How a nanobody meets a two-helix surface on an ATP-cone domain

The surface in question belongs to an ATP-cone domain-containing protein from the Microgenomates group, and the binder, a nanobody, covers a patch built mostly from two helical stretches. One offers small residues flanked by basic ones; the other offers a leucine, two large aromatics and a run of lysines. The patch is therefore greasy in the middle and positively charged around it.

Target sequence: MKLWYDIEAMELMIRKRNGNLEPYDAEKIVRVTTAAGLRPIDASELAEKVTRWIELQAKKNPQVTSIQIRDKVFKELEKVNKYASGLYAWYQNLKDKKYTARD
Starting nanobody sequence: QVQLVESGGGLVQPGGSLRLSCVDSRSIASIDLMNWYRQAPGKERELVAALARDGDTHYADSVKGRFTISRDNAKNTVYLQMRDLKPEDTAVYYCNLYDDSTSTLAPWGQGTQVTVSS

Here is the predicted structure of the unmutated complex.
Amino acid sequence: MKLWYDIEAMELMIRKRNGNLEPYDAEKIVRVTTAAGLRPIDASELAEKVTRWIELQAKKNPQVTSIQIRDKVFKELEKVNKYASGLYAWYQNLKDKKYTARD
Amino acid sequence: QVQLVESGGGLVQPGGSLRLSCVDSRSIASIDLMNWYRQAPGKERELVAALARDGDTHYADSVKGRFTISRDNAKNTVYLQMRDLKPEDTAVYYCNLYDDSTSTLAPWGQGTQVTVSS
Repeated sequence: MKLWYDIEAMELMIRKRNGNLEPYDAEKIVRVTTAAGLRPIDASELAEKVTRWIELQAKKNPQVTSIQIRDKVFKELEKVNKYASGLYAWYQNLKDKKYTARD
Repeated sequence: QVQLVESGGGLVQPGGSLRLSCVDSRSIASIDLMNWYRQAPGKERELVAALARDGDTHYADSVKGRFTISRDNAKNTVYLQMRDLKPEDTAVYYCNLYDDSTSTLAPWGQGTQVTVSS
């Protein structure tokens, strides 16, 4: 049995608010945290930390949610850049209001 | 081929005003988040102001009440109106445009220098 290949070949799947599953994409974290003001290298390091955290969560519970990822990204941003974390929190709250309002 | 172009910087006395412009060759009407940042030598790039597509704004505490972010979709331009400028506002100012629907970040421009000194 190809234990190593099976583990590396599997995609991490993320449960969205609507219940759908989508593949985890670390590059989205890099782009949004770069947009929040991180240097590309710092955004990549943050995304690696979040990816490792997600992999550990998936071993315990395979239904890692997009909300859990956003909360983890915010916590890591707080550690490295208060301006980026503030913008990220503000923007995520605006997106939450749009979903809650249900046009 | 065009990156973001920041302009409007210069040398100004304390208490003065400047209006920065950020132009992109693409339409900004579809952009979800428009930001201004600044960076002084030896410091991290810090957020100054942000504007969401729906018109909501966010400002750094250090500039609240003095700076105003706005846009003109017909001119594909984002503005930063700076008033009551202080020496600590001296920095290179950058704009940044983010399309959240495609997770696409426009490349950084060269920035525009603002120097507040007597």

Residues are numbered sequentially along each chain. On the target, the first stretch includes K28, R31, V32, T34, A35 and A36, running into G37 and R39 in a loop. The second includes L87, W90, Y91, L94, K95 and K98. Every structure and every binding effect described here was computed; none was measured.

In the starting nanobody, CDR1 placed L33 against the target's W90 and Y91, while the side chain of N35 hydrogen-bonded to the backbone of A35. Framework Y37 did likewise with the backbone of A35, A36 and G37. From CDR2, A50, A52, D56 and H58 all touched W90. In CDR3, Y98 met V32 and A35, D100 paired with K95 and hydrogen-bonded to Y91, and L105 lay on T34 and A35. Each round below tested changes against the parent sequence, meaning the best design up to that point.

The first round combined L33G in CDR1 with H58L in CDR2. I'd call the pair a clear predicted loser for binding the target. L33 had rested on the target's W90 and Y91, and H58 on L87 and W90. The model gave no dependable placement for the variant, so its new contacts are unknown. Glycine has no side chain to cover an aromatic surface, which may have contributed, but the two changes were not separated. The parent sequence stayed as it was.

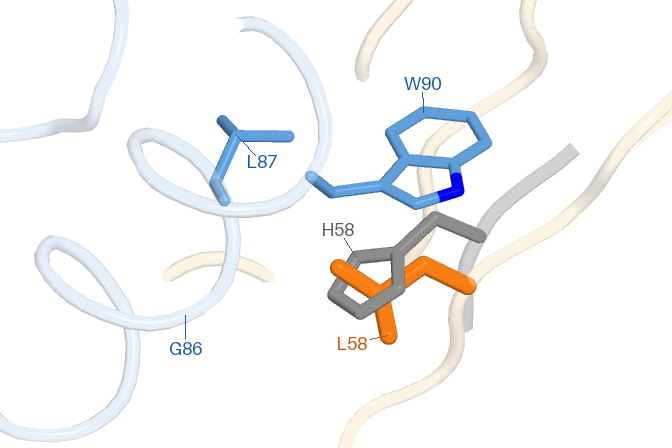
Close-up of H58L, with the old side chain in gray, the new one in orange and the target's G86, L87 and W90 in blue. Dashes in these pictures mark polar contacts in a single prediction; only those that persist from model to model count as bonds in the text.

The next round took A52 in CDR2 and made it A52Y. Under this change, predicted affinity for the target went down. The alanine had touched the target's W90; the tyrosine reached Y91, L94 and K98 instead, and the binder's Y98 picked up R31. More contacts did not mean a better prediction, perhaps because the larger ring gave up W90. The alanine was kept.

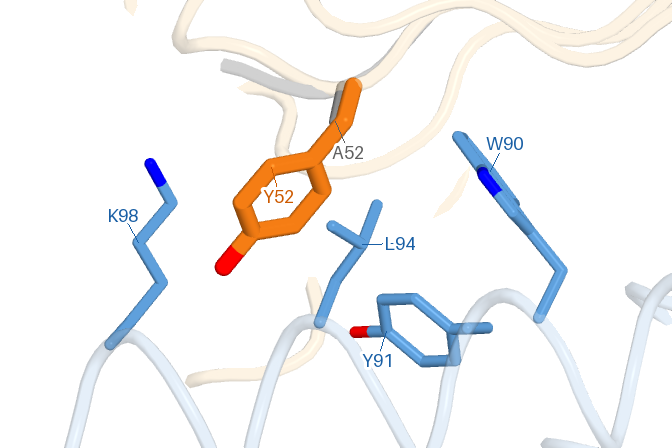
Close-up of A52Y, with the target's W90, Y91, L94 and K98.

Two CDR3 changes came together next, N96S and D100E. They were predicted to render the binder neither more nor less potent at binding the target. Residue 96 sat at the edge of the interface, brushing the target's A35 before and after. E100 kept the hydrogen bond to Y91 and the salt bridge with K95, losing only its packing against Y91. Glutamate carries the same negative charge as aspartate, which probably explains the tolerance. Neither change was carried forward.

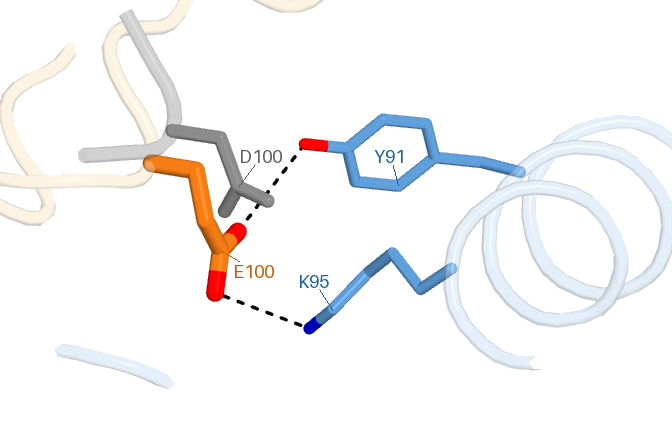
Close-up of D100E, with the target's Y91 and K95.

Back in CDR2, H58 was replaced by tryptophan, H58W. The predicted effect was strongly unfavorable for binding. The histidine had lain against the target's L87 and W90, but the modelled variant could not be docked reliably, so there are no new contacts to compare. Tryptophan is much the larger side chain, and one inference is that the space there was too small for it. The histidine remained.

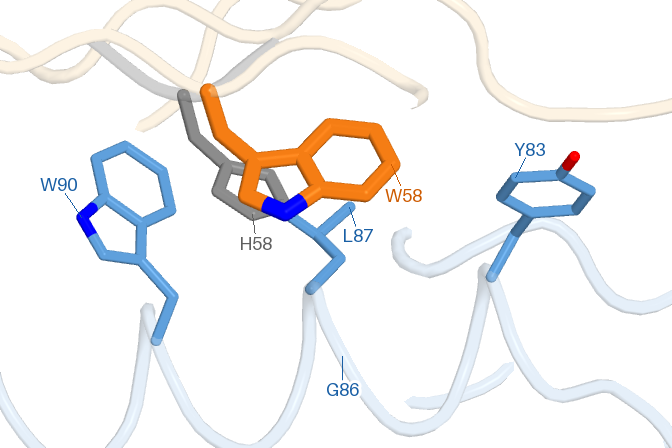
Close-up of H58W, with the target's Y83, G86, L87 and W90.

The following round changed two neighbors in CDR2, R53S and D54S. I'd call the pair a predicted winner for binding the target, and both changes entered the parent sequence. The contacts say little about why: R53 had no lasting contact with the target, and D54 only grazed K98, as S54 then did L94. The binder's Y98 gained R31, but the same gain had appeared in rounds that did not improve. The two serines cannot be credited separately.

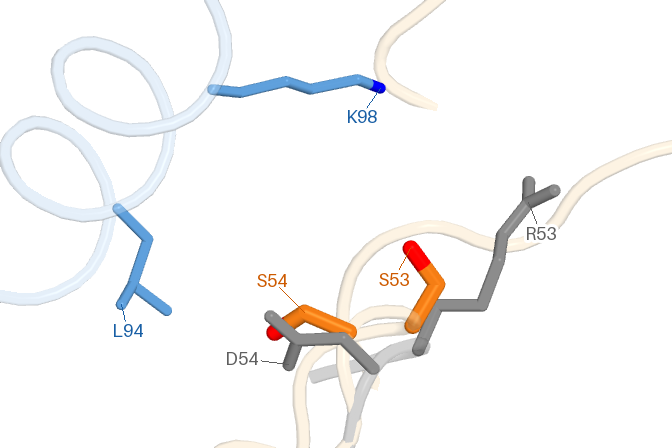
Close-up of R53S and D54S, with the target's L94 and K98.

CDR1 came up again with L33W. Under this change, predicted affinity for the target went up, and tryptophan became part of the parent sequence. L33 had covered the target's W90 and Y91; W33 lay against A35, A36, L87 and Y91, touching both helical stretches. The larger nonpolar surface probably outweighed what was lost, namely framework E46's contact with Y83 and D100's hydrogen bond to Y91.

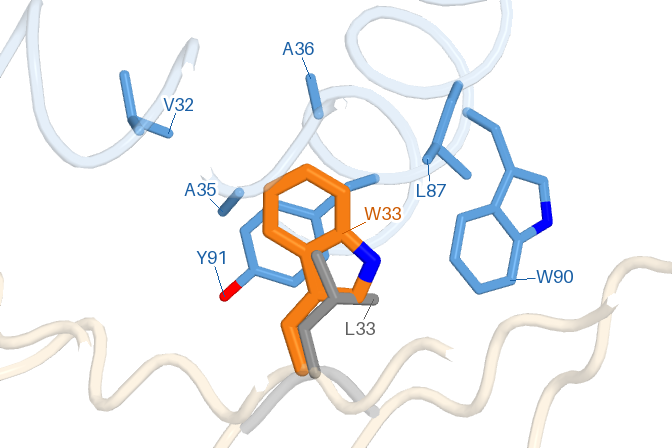
Close-up of L33W, with the target's V32, A35, A36, L87, W90 and Y91.

A52Y was then tried again, now beside W33 and the two serines. This time it was predicted to render the binder more potent at binding the target, and it was carried forward. The tyrosine kept the alanine's contact with the target's W90 and added Y91 and L94, while the binder's Y98 also reached Y91. In the earlier attempt Y52 had missed W90, so holding that ring while adding aromatic surface is a reasonable explanation. The same change had opposite predicted effects in two backgrounds.

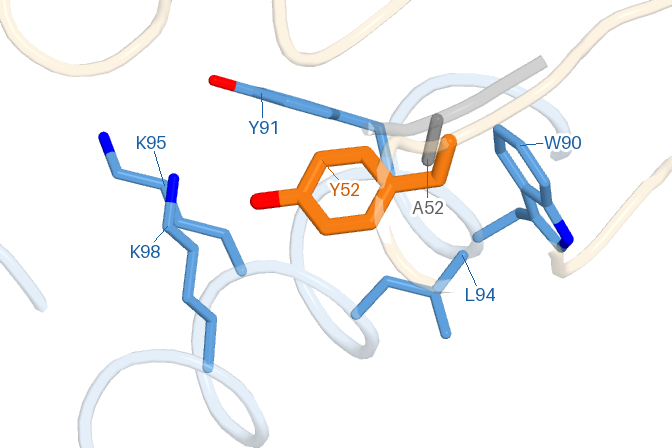
Close-up of A52Y in the newer parent sequence, with the target's W90, Y91, L94, K95 and K98.

The next round paired Y52M in CDR2 with D100R in CDR3. The predicted effect was strongly unfavorable for binding. Y52 had been lying on the target's W90, Y91 and L94, and D100 on Y91 and K95; the variant's own pose was too uncertain to read. Arginine would put a positive charge near a lysine, so repulsion is a plausible contributor, though the methionine may share the blame. Y52 and D100 were retained.

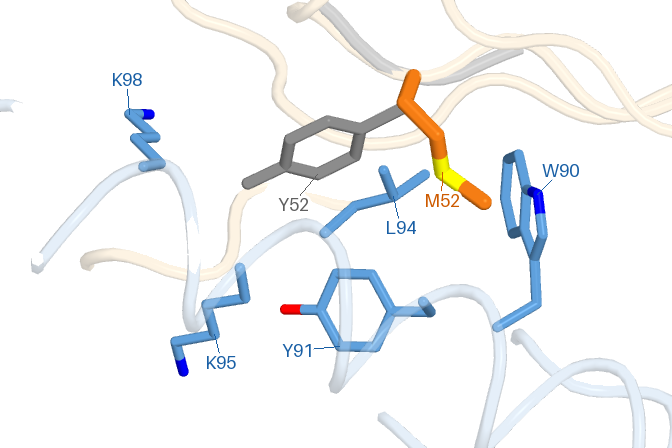
Close-up of Y52M, laid onto the earlier design's pose, with the target's W90, Y91, L94, K95 and K98.

Two CDR3 positions then became phenylalanine together, Y98F and L105F. I'd call the pair a predicted loser for binding the target. F98 kept all of Y98's neighbors: R31, V32, A35 and Y91. F105 held T34 but exchanged A35 for R31, and the binder's N35 lost its hydrogen bond to the backbone of A35. That lost polar contact may have mattered, but the round cannot say which phenylalanine was responsible. Both original residues stayed.

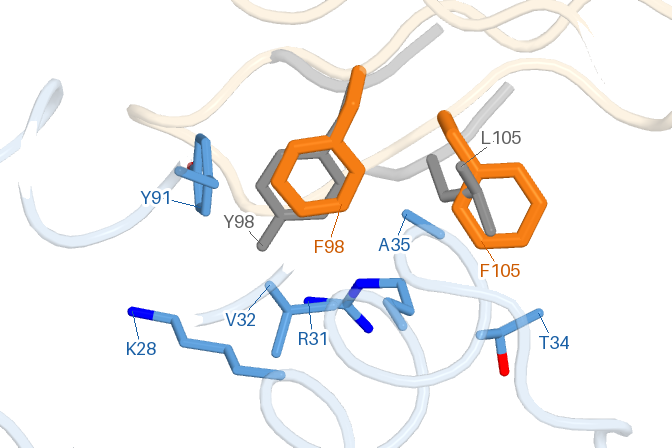
Close-up of Y98F and L105F, with the target's K28, R31, V32, T34, A35 and Y91.

Y98 was next changed alone, to alanine, Y98A. Under this change, predicted affinity for the target went down sharply. The tyrosine had bridged the target's R31, V32, A35 and Y91, and the alanine held none of them. Nearby, S103 lost its contact with K28 and its backbone hydrogen bond to R31, and L105 lost T34. The likely reason is the removal of a large aromatic side chain from the middle of the CDR3 contact. The tyrosine was kept.

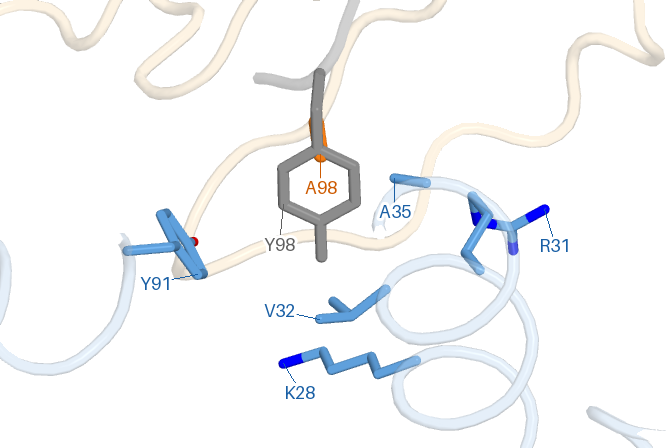
Close-up of Y98A, with the target's K28, R31, V32, A35 and Y91.

Another round returned to CDR2 with Y52L. It was predicted to render the binder much less potent at binding the target. Yet L52 still touched W90, Y91 and L94, just as Y52 had, and the only listed loss was the contact between the binder's D56 and L94. The contacts do not account for so large a drop; the missing aromatic ring is a possible cause. The parent sequence kept Y52.

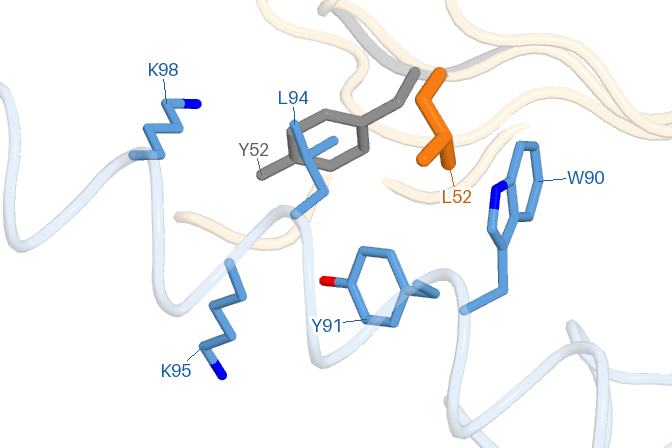
Close-up of Y52L, with the target's W90, Y91, L94, K95 and K98.

W33L in CDR1 was then combined with H58N in CDR2. The predicted effect was strongly unfavorable for binding. W33 had been resting on the target's A35, A36, L87 and Y91, and H58 on W90. No trustworthy pose emerged for the variant. Leucine offers less nonpolar surface than tryptophan, which fits the earlier gain from L33W, but the asparagine's share is unknown. Neither change was adopted.

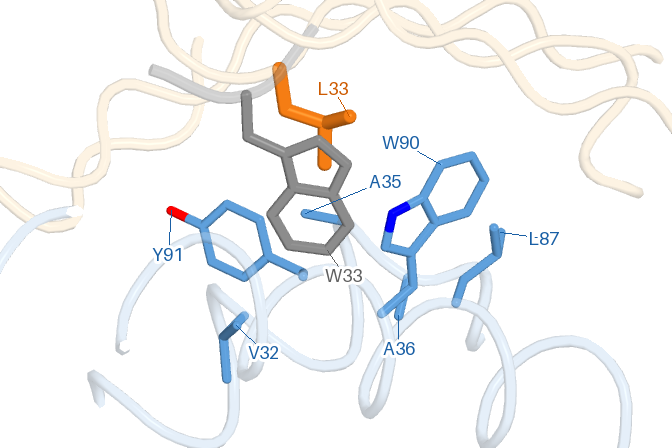
Close-up of W33L, with the target's V32, A35, A36, L87, W90 and Y91.

In CDR3, D100 was changed alone to leucine, D100L. I'd call it a heavy predicted loser for binding the target. The aspartate had sat against Y91 and K95, and the model was not sure enough of the variant's position to show what replaced those contacts. Leucine cannot offer a negative charge to the lysine, and that is the simplest inference. The aspartate stayed.

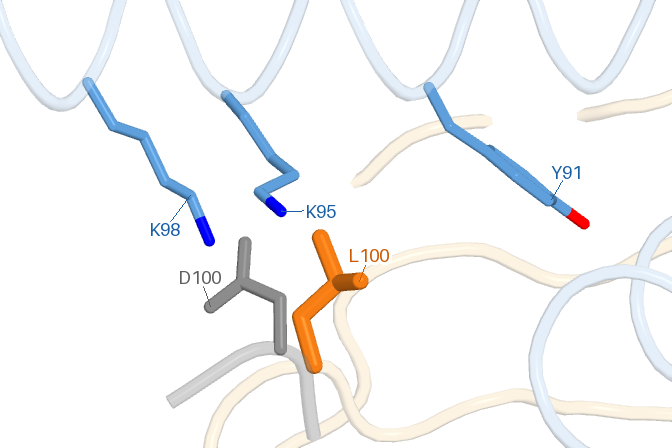
Close-up of D100L, with the target's Y91, K95 and K98.

Also in CDR3, the next change was T102D. Under it, predicted affinity for the target held steady. Residue 102 was only marginally in touch with R31 both before and after, although the binder's L105 came to touch that arginine too. An added negative charge near a basic residue might sound useful, but here it was probably too peripheral to count. The threonine was left in place.

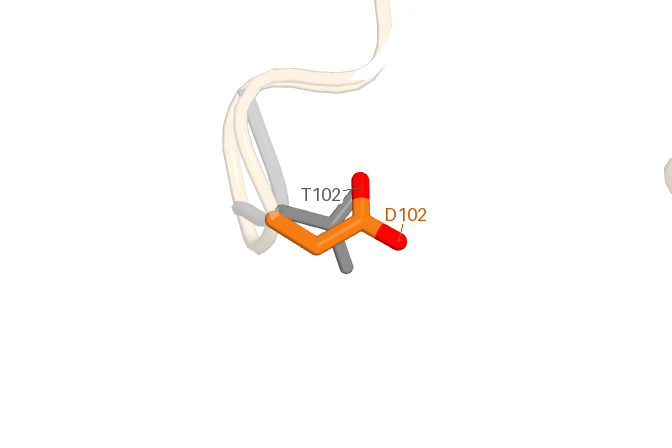
Close-up of T102D, where no target residue is close enough to be drawn.

S103A and L105I, both in CDR3, were tested together. They were predicted to render the binder neither more nor less potent at binding the target. A103 kept the contact with K28 and the hydrogen bond to R31, which comes from the binder's backbone and so does not need the serine side chain. I105 held T34 and A35 and added R31, as one might expect from a nonpolar residue of similar size. The parent sequence was unchanged.

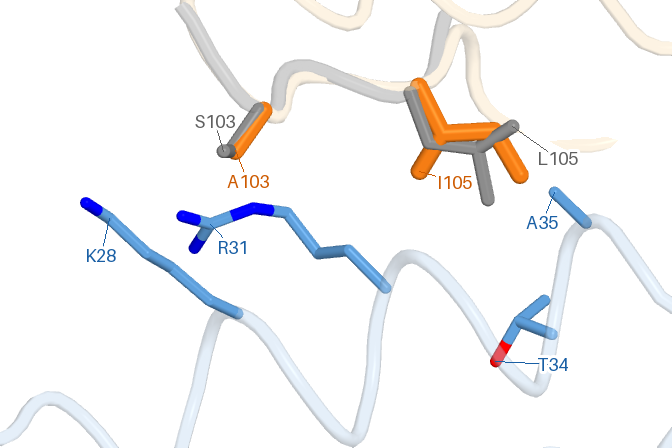
Close-up of S103A and L105I, with the target's K28, R31, T34 and A35.

W33 was then changed to another large aromatic, tyrosine, W33Y. The predicted effect was strongly unfavorable for binding. Of the tryptophan's contacts with A35, A36, L87 and Y91, only Y91 survived. The binder's N35 gained a hydrogen bond to Y91, but Y52 and Y98 both lost their contacts with it. Tyrosine's smaller, more polar side chain probably could not fill the same space. The tryptophan was kept.

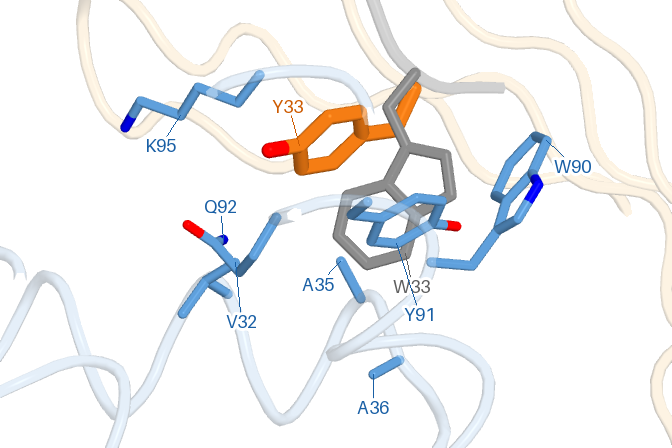
Close-up of W33Y, with the target's V32, A35, A36, W90, Y91, Q92 and K95.

At the CDR2 position already tested with tryptophan, the change was now H58F. I'd call it neutral, by prediction, for binding the target. H58 had touched W90; F58 touched W90 and L87. Both are flat rings of moderate size, which may be why the exchange was tolerated, and the extra contact brought no predicted gain. The histidine stayed.

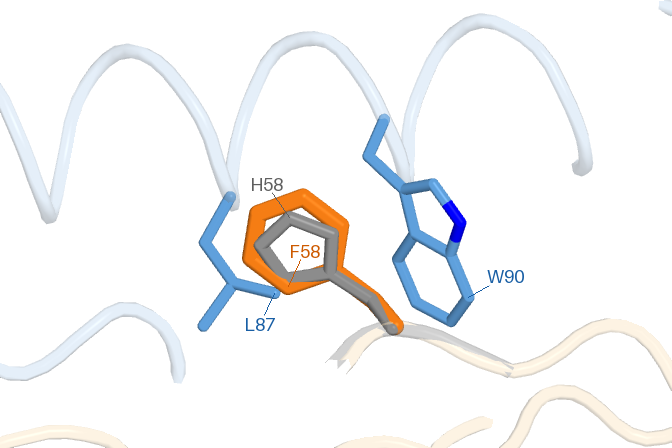
Close-up of H58F, with the target's L87 and W90.

D32S in CDR1 and A50N in CDR2 were tried as a pair. Under them, predicted affinity for the target went down sharply. D32 had formed a salt bridge with K98, which S32 merely grazed. N50 kept A50's contact with W90 and added L87, but N35 lost its hydrogen bond to the backbone of A35, and Y37 lost its bond to that of A36. Losing the charge pair is a likely contributor, though the asparagine cannot be cleared. Both original residues were retained.

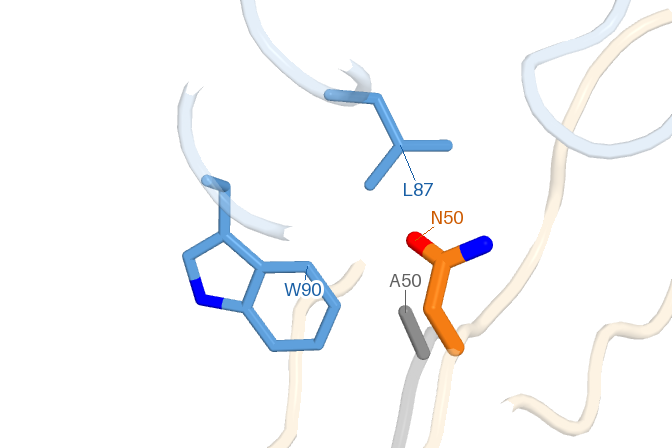
Close-up of A50N, with the target's L87 and W90.

That left the best design as the starting nanobody plus R53S, D54S, L33W and A52Y, predicted to bind far better than the start.

Best design sequence: QVQLVESGGGLVQPGGSLRLSCVDSRSIASIDWMNWYRQAPGKERELVAALYSSGDTHYADSVKGRFTISRDNAKNTVYLQMRDLKPEDTAVYYCNLYDDSTSTLAPWGQGTQVTVSS

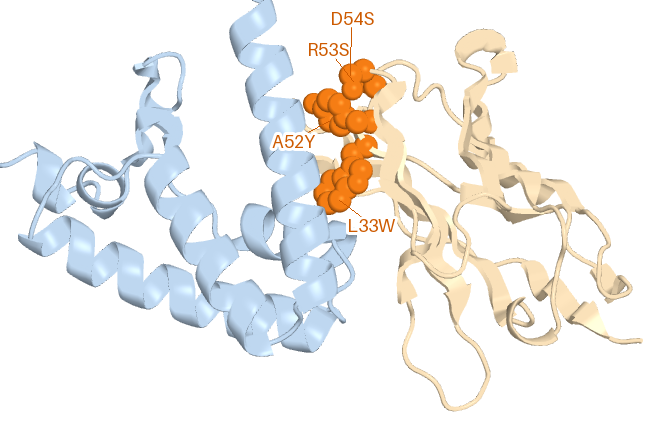
The whole final complex, with the target in pale blue, the binder in pale orange and the side chains that differ from the start as orange spheres.

Taken together, the predictions favor a binder that lays broad aromatic surface over the target's two helical stretches and sets negative charge beside its lysines. Position 33 favors tryptophan: leucine was weaker in the models, and tyrosine fell far short. Position 52 favors tyrosine, but only with the newer surroundings that included W33; leucine there was costly despite similar contacts. Position 98 needs a large side chain, since alanine lost the contact, and tyrosine remains the safest choice because phenylalanine was tested only alongside L105F. Position 100 wants an acid: aspartate served well, glutamate looked equivalent when paired with N96S, and leucine was poor. Arginine was also poor, though tested with Y52M. Position 58 accepts histidine or phenylalanine, while tryptophan was strongly disfavored in the earlier background. Position 105 suits leucine, and probably isoleucine. D32 and A50 are best left alone until they are tested separately, and the serines at 53 and 54 are best kept as a pair. N35 and Y37 hydrogen-bond to the target's backbone but were never varied, so their importance is only inferred. The things to avoid are shrinking the central aromatics, removing the acid near K95, and assuming that a longer list of contacts means a better predicted affinity.